# A minibinder against a Pseudonocardiaceae ester cyclase

Target ester cyclase: MSSQTDFFSRFGDVWRTGKVDVLDELLPADVAYHMPPFEDMDRAGLKQVVTAFRQAFPDFALTVHEESHDGDTTAARWSCTATFTGASPLLPLAPTGLATAASGGHFIHWHDGVPIEVWHFGDWLGWLQRCGVMPPLG

Starting minibinder: SHELLRKLEAGRFREKMALLDEAIRRYEEKGRSDPDALLQALVAFAIMIMIIEGVDINDPEVQEDFREFFRRKGVSEEMSDRVIEELLRRRNN

In silico complex, binder last:
């Protein structure tokens, strides 16, 4: 059994369902979770972000296109869709009802089988533009 | 405590600040003939900052911090009023 090969499937399901208590099984409490340009967060902070994200985008859907596992590194490339339909502390605007999509990736660094550091990248500007949060620039 | 203003002045948003400064420069170069383009740039900047910092335009201190920041950038009080009004409209719909 390989917990590294199952991690992203279970982690993705947290975002798909909002069942943030599953993170207690997946991440240490003091995980270093990086999602620039936002401040780094630990497990508790991530639970709050996922909860607020699901409030804004309750129909969020995620597809994993590639995964790679090599020693102490797990990497994944994904794409996602949603519609901005719910009020949320994550976004400073009323819901627009508009659909959006983006692509991104994760790098997970393991130490003794524990995912101690996660890098989360995504096309946040495009996501926000397509769902009407960010106006077109120029 | 004016926390947002301090963060805006502390250089945390250097790349985003450069984009804003360019938008202001373009407005001045065009003889201030396109205030709607400036409004759009200022609104986009403010929305981006509010998302990154997790702040709400309904908070009077957030409004005050944006007004003072825009004043320091040479943006007119009238334009700042328009920005705040537009942000409130989008927030409260």
């Amino acid at each position: 059994m390989s917990s590294q090969t199952d991690f992203f499937s279970r982690f993705g399901d947290v975002w798909r369902t909002g069942k943030v208590d599953v993170l207690d099984e997946l991440l240490p409490a003091d995980v270093a979770y990086h999602m620039p340009p936002f401040e780094d967060m630990d497990r508790a902070g991530l639970k709050q972000v996922v909860t607020a994200f699901r409030q804004a985008f309750p129909d969020f859907a995620l597809t994993v296109h590639e995964e790679s596992h090599d020693g102490d590194t797990t990497a994944a490339r994904w794409s996602c869709t949603a519609t901005f339909t719910g009020a949320s502390p994550l976004l400073p605007l009323a819901p627009t009802g508009l659909a959006t999509a983006a692509s991104g990736g994760h790098f997970i660094h393991w130490h003794d089988g524990v995912p101690i550091e996660v890098w989360h990248f995504g096309d946040w500007l495009g996501w926000l533009q397509r769902c009407g949060v960010m106006p077109p620039l120029g | 405590s004016h926390e947002l203003l301090r963060k805006l002045e502390a250089g945390r948003f250097r790349e985003k600040m450069a984009l804003l400064d360019e938008a202001i420069r373009r407005y001045e170069e065009k003889g201030r003939s396109d205030p709607d383009a400036l409004l759009q740039a200022l609104v986009a900047f403010a929305i981006m900052i509010m998302i990154i910092e997790g702040v709400d335009i309904n908070d009077p201190e957030v409004q005050e911090d944006f007004r003072e920041f825009f004043r320091r950038k040479g943006v007119s009080e009238e334009m700042s009023d328009r920005v705040i009004e537009e942000l409130l409209r989008r927030r409260n719909n």

Every structure and outcome described here was computed, and none rests on a binding measurement.

## Along binder helix 3

The first mutant changed the binder's histidine 2 to glycine, serine 33 to threonine and valine 43 to methionine. It outperformed the starting design in silico and became the parent. Loop positions 2 and 33 had no lasting target contact before or after. On helix 3, the longer Met43 just reached target Pro135, a small nonpolar addition that may have helped.

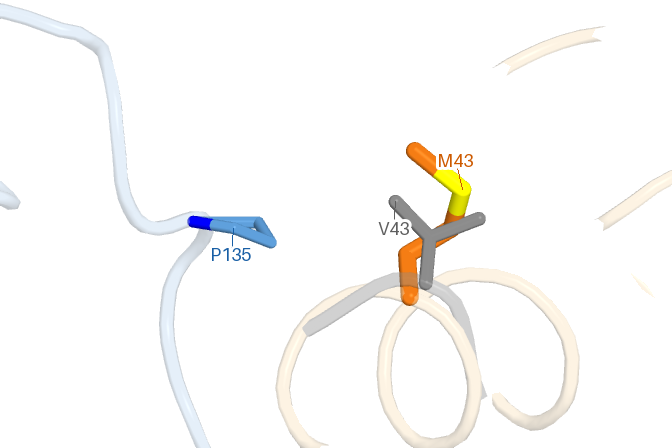
Valine 43 to methionine beside target Pro135, with the old side chain gray, the new one orange and the target blue. The close-ups each come from a single predicted structure, whose polar contacts are dashed; the text counts only contacts that most of the models share.

Lysine 16 to alanine, alanine 44 to valine, isoleucine 47 to lysine and asparagine 93 to serine were together predicted to diminish binding sharply. The mutant could not be placed reliably on the target. In the parent, Ala44 nestled against target Pro135 and Leu137, and Ile47 against target Val133, Met134 and Pro135. Burying lysine's charge among such nonpolar groups would be costly, making that edit a likely culprit.

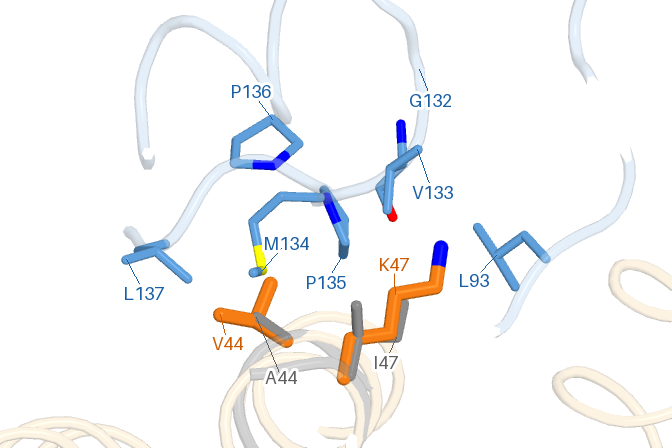
Isoleucine 47 to lysine and alanine 44 to valine, overlaid on the parent's pose near target Leu93 and Gly132 to Leu137.

With arginine 12 to lysine, lysine 16 to arginine, methionine 50 to tyrosine and leucine 87 to lysine, the next mutant underperformed badly in silico. No dependable complex emerged. Arg12 and Lys16 had only grazed target Pro37, and Leu87 had no lasting contact. Met50, however, had rested on target Pro92, where a rigid aromatic ring may fit less easily than a flexible chain.

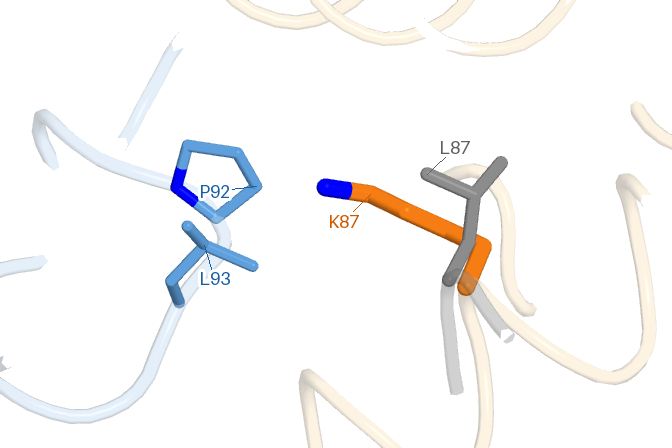
Leucine 87 to lysine near target Pro92 and Leu93.

Combining alanine 44 to isoleucine, leucine 87 to alanine, arginine 90 to lysine and asparagine 93 to phenylalanine also brought a large predicted loss of binding, with the pose unresolved. Branched isoleucine may have crowded the space Ala44 occupied beside target Pro135. Binder Arg90, on helix 5, had leaned on target Leu93 and formed a backbone hydrogen bond with target Ala94, so a second site could have suffered too.

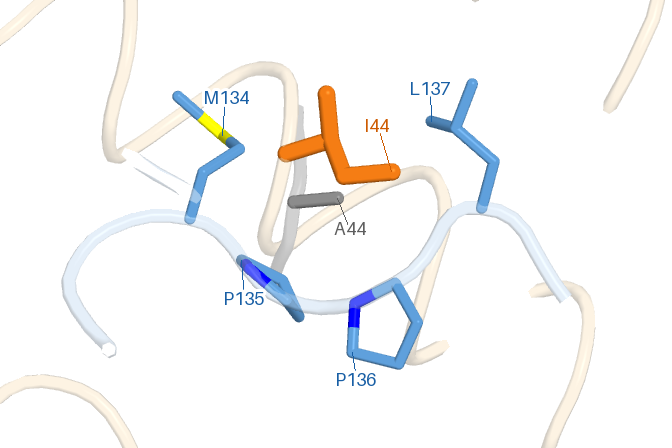
Alanine 44 to isoleucine near target Met134, Pro135, Pro136 and Leu137.

Glutamine 40 to histidine, methionine 50 to isoleucine and leucine 87 to alanine made a mutant that fell far below the parent in silico. Where Gln40 had only brushed the target, His40 lay against target Pro136 and hydrogen-bonded to its backbone. Ile50 still met target Pro92, and binder Arg91 gained a backbone hydrogen bond there. But Ala44 lost target Pro135 and Arg90 lost target Leu93, suggesting that new hydrogen bonds did not repay lost packing.

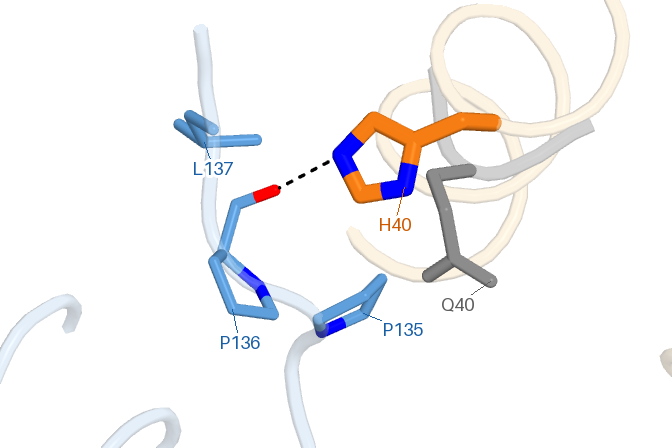
Glutamine 40 to histidine beside target Pro135, Pro136 and Leu137.

Glutamine 40 to lysine, methionine 48 to tyrosine and isoleucine 52 to valine left predicted binding essentially unchanged, and the parent was retained. Tyr48 covered target Trp124 and Met134 as methionine had, so this position apparently had room for a ring. The shorter Val52 held target Pro37 and Phe38 more loosely, and Lys40 made no lasting contact. Binder Lys16 picked up target Leu137, perhaps offsetting those losses.

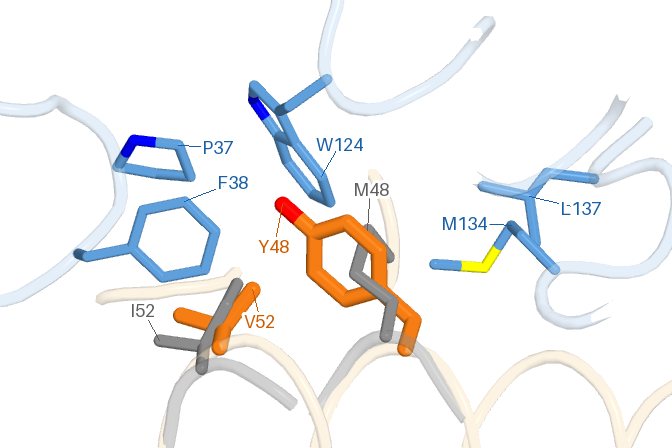
Methionine 48 to tyrosine and isoleucine 52 to valine among target Pro37, Phe38, Trp124, Met134 and Leu137.

## Binder helices 3 and 5 around target Pro92

The next mutant carried methionine 43 to valine, isoleucine 47 to tyrosine, arginine 90 to leucine and arginine 91 to methionine. It underperformed severely in silico, and its placement was uncertain. Val43 had been compatible with a pose in the starting design, which points toward the other edits. Tyrosine may have been too bulky for Ile47's site by target Met134, while the arginines had supplied packing against target Leu93 and Pro92.

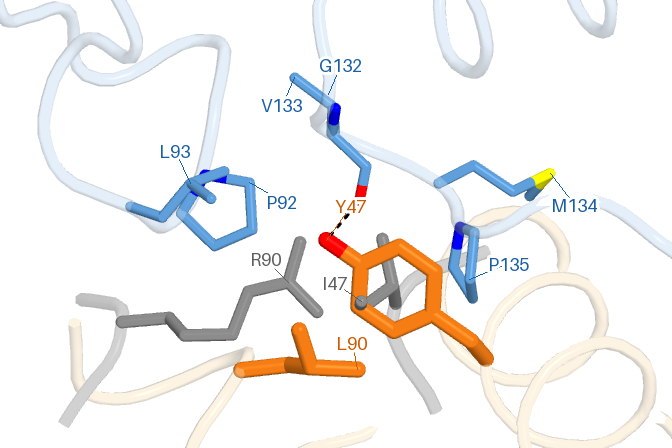
Isoleucine 47 to tyrosine and arginine 90 to leucine near target Pro92, Leu93 and Gly132 to Pro135.

Glutamine 40 to valine, arginine 90 to tyrosine, arginine 91 to methionine and asparagine 93 to glutamine were predicted to diminish binding greatly, again without a trustworthy pose. Gln40 and Asn93 had been marginal contacts, so suspicion falls on the arginines beside target Pro92 to Ala94. Arginine offers a long nonpolar stem with a tip that can stay in water, a combination neither replacement reproduces.

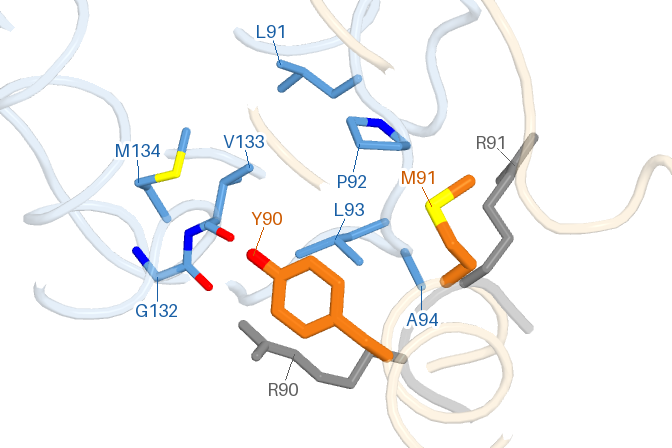
Arginine 90 to tyrosine and arginine 91 to methionine, overlaid on the parent's pose near target Leu91 to Ala94 and Gly132 to Met134.

Isoleucine 47 to leucine, isoleucine 51 to methionine, arginine 90 to lysine and asparagine 93 to threonine yielded a mutant that underperformed in silico. Leu47 traded target Val133 for Pro92 and Leu93. Met51 kept target Phe38 and Pro92 and added Leu91 and Leu128, while Lys90 preserved arginine's contacts. Binder Ile52, however, lost target Phe38. Reaching more residues may have come at the expense of a snug fit.

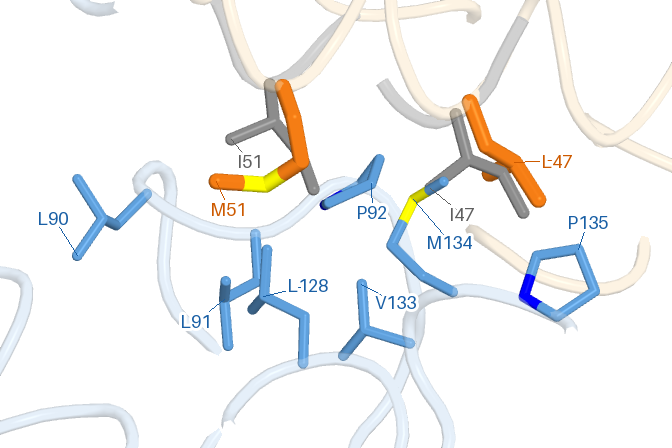
Isoleucine 51 to methionine and isoleucine 47 to leucine among target Leu90 to Pro92, Leu128 and Val133 to Pro135.

Predicted binding also diminished with isoleucine 52 to leucine, arginine 90 to valine and arginine 91 to lysine. Leu52 kept target Pro37 and Phe38, and Lys91 gained hydrogen bonds to the target backbone at Ser88, Leu91 and Ala94. The short Val90 retained its backbone bond but no longer reached target Leu93. Binder Ala44 and Ile47 also lost packing along target Val133 to Pro135, which probably outweighed the gains.

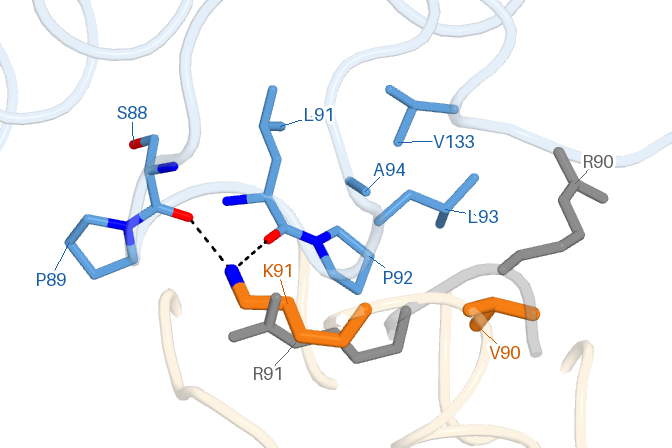
Arginine 91 to lysine and arginine 90 to valine near target Ser88, Pro89, Leu91 to Ala94 and Val133.

The mutant with isoleucine 51 to valine, arginine 90 to glutamate, arginine 91 to threonine and asparagine 93 to arginine underperformed by a wide margin in silico. Its position on the target could not be established. Valine probably filled less of the space Ile51 occupied by target Phe38 and Pro92, just as both arginine stems were shortened.

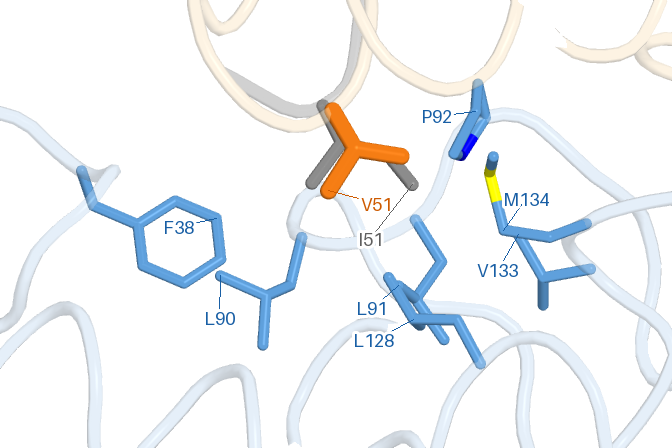
Isoleucine 51 to valine among target Phe38, Leu90 to Pro92, Leu128, Val133 and Met134.

Methionine 48 to isoleucine, leucine 87 to phenylalanine and arginine 90 to lysine were jointly predicted to diminish binding. Phe87 newly reached target Leu93, and Lys90 kept arginine's contacts. Ile48 held target Met134 but lost Trp124, so its shorter, branched shape may have been a drawback.

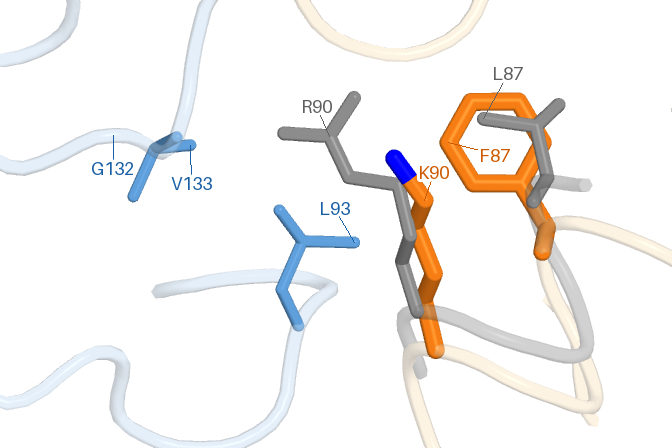
Arginine 90 to lysine and leucine 87 to phenylalanine near target Leu93, Gly132 and Val133.

## The rim and its neighbors

Glutamate 3 to alanine, lysine 16 to glutamine, arginine 32 to glycine and proline 35 to glutamate were predicted to boost binding, and this mutant became the parent. Gln16 skimmed target Pro37 as lysine had, and the other edited positions stayed clear of the target. Binder Ile47 and Ile52 actually lost target Pro135 and Pro37, respectively. The contacts do not explain the gain.

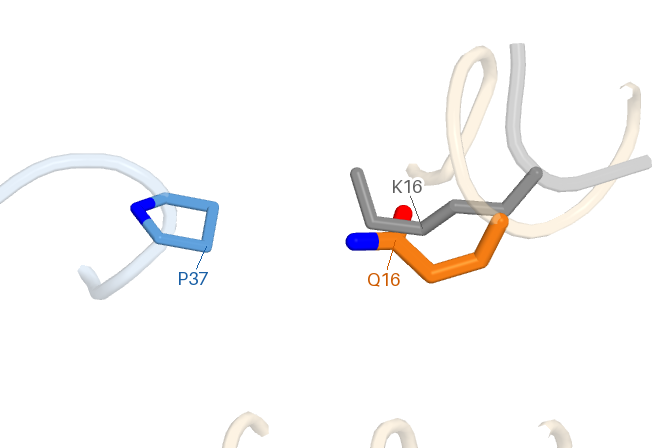
Lysine 16 to glutamine beside target Pro37.

Leucine 19 to phenylalanine, glutamine 40 to aspartate, alanine 44 to leucine and asparagine 93 to serine produced a mutant that greatly underperformed the new parent in silico. Leu44 added target Met134 and Leu137 to alanine's contact with Pro135, while Asp40 lost a faint contact with target Pro136. Crowding at position 44, or a charge near the prolines, could be responsible, but the contacts leave this unsettled.

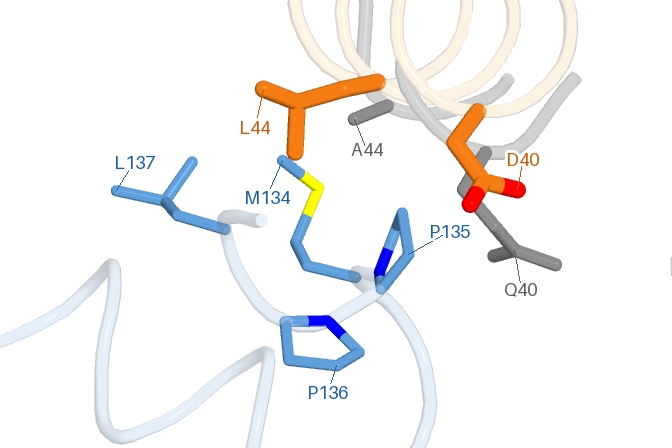
Alanine 44 to leucine and glutamine 40 to aspartate near target Met134 to Leu137.

With phenylalanine 13 to histidine, valine 55 to leucine, glutamate 61 to aspartate and phenylalanine 69 to histidine, the mutant outperformed the parent in silico and replaced it. Among the edited residues, only Leu55, in a loop, reached the target, lightly touching Pro92. So faint a contact hardly explains the result, and effects within the binder may have contributed.

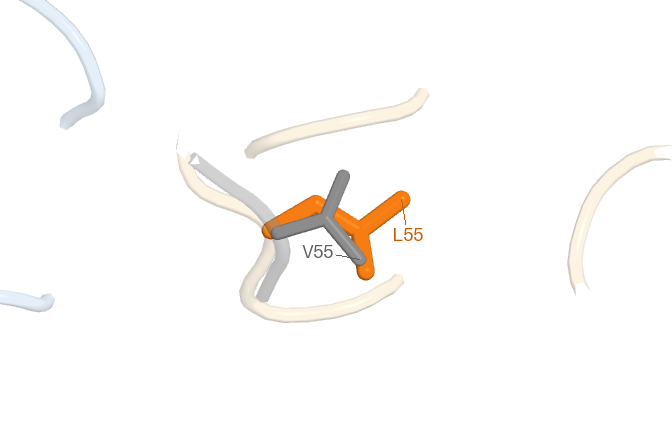
Valine 55 to leucine, with no target residue near enough to be drawn.

Methionine 48 to leucine, leucine 55 to isoleucine, leucine 87 to threonine and arginine 90 to lysine were predicted to diminish binding steeply. Leu48 added target Trp124, Ile55 still grazed target Pro92, and binder Glu53 no longer sat near the like-charged target Glu39. Against this, Thr87 lost a light touch on target Leu93, and Lys90 lacked the hydrogen bond that this parent's Arg90 made to the backbone of target Gly132. Arginine's broader, hydrogen-bonding tip may have mattered.

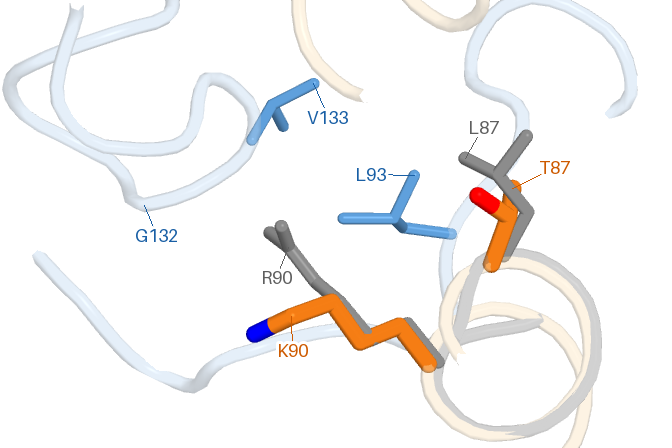
Arginine 90 to lysine and leucine 87 to threonine near target Leu93, Gly132 and Val133.

## The whole interface

The best design was that last parent, which far outperformed the start in silico and had a confidently modelled interface. It carried Gly2, Thr33 and Met43, then Ala3, Gln16, Gly32 and Glu35, then His13, Leu55, Asp61 and His69.

Final minibinder: SGALLRKLEAGRHREQMALLDEAIRRYEEKGGTDEDALLQALMAFAIMIMIIEGLDINDPDVQEDFREHFRRKGVSEEMSDRVIEELLRRRNN

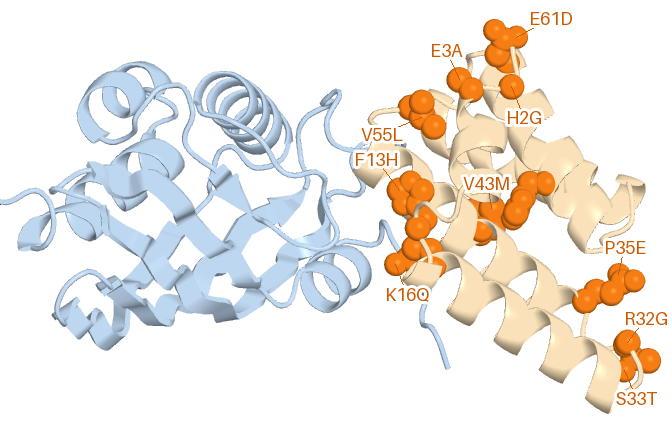
The final complex, with the target pale blue, the binder pale orange and side chains that differ from the start as orange spheres.

The predictions favored a nonpolar face on binder helix 3, fitted to the target's proline-rich loops. That meant small Ala44 against target Pro135, branched Ile47 against target Val133 and Met134, and flexible Met50 on target Pro92. Ile51 met target Phe38, Leu91, Pro92 and Leu128, with Ile52 also on Phe38. Position 48, over target Met134, favored methionine and appeared to tolerate tyrosine.

On helix 5, the predictions favored arginine at 90 and 91. These lay against target Leu93 and Pro92, respectively, with Arg90 hydrogen-bonding to the backbone of target Ala94 and Gly132.

The predictions disfavored mutants with more bulk at 44, a charge or ring at 47, or replacements for Met50, Ile51 or either arginine, although no edit was tested alone. The gains came from keeping this core and editing around it, while extra contacts that displaced existing packing generally accompanied weaker predicted binding.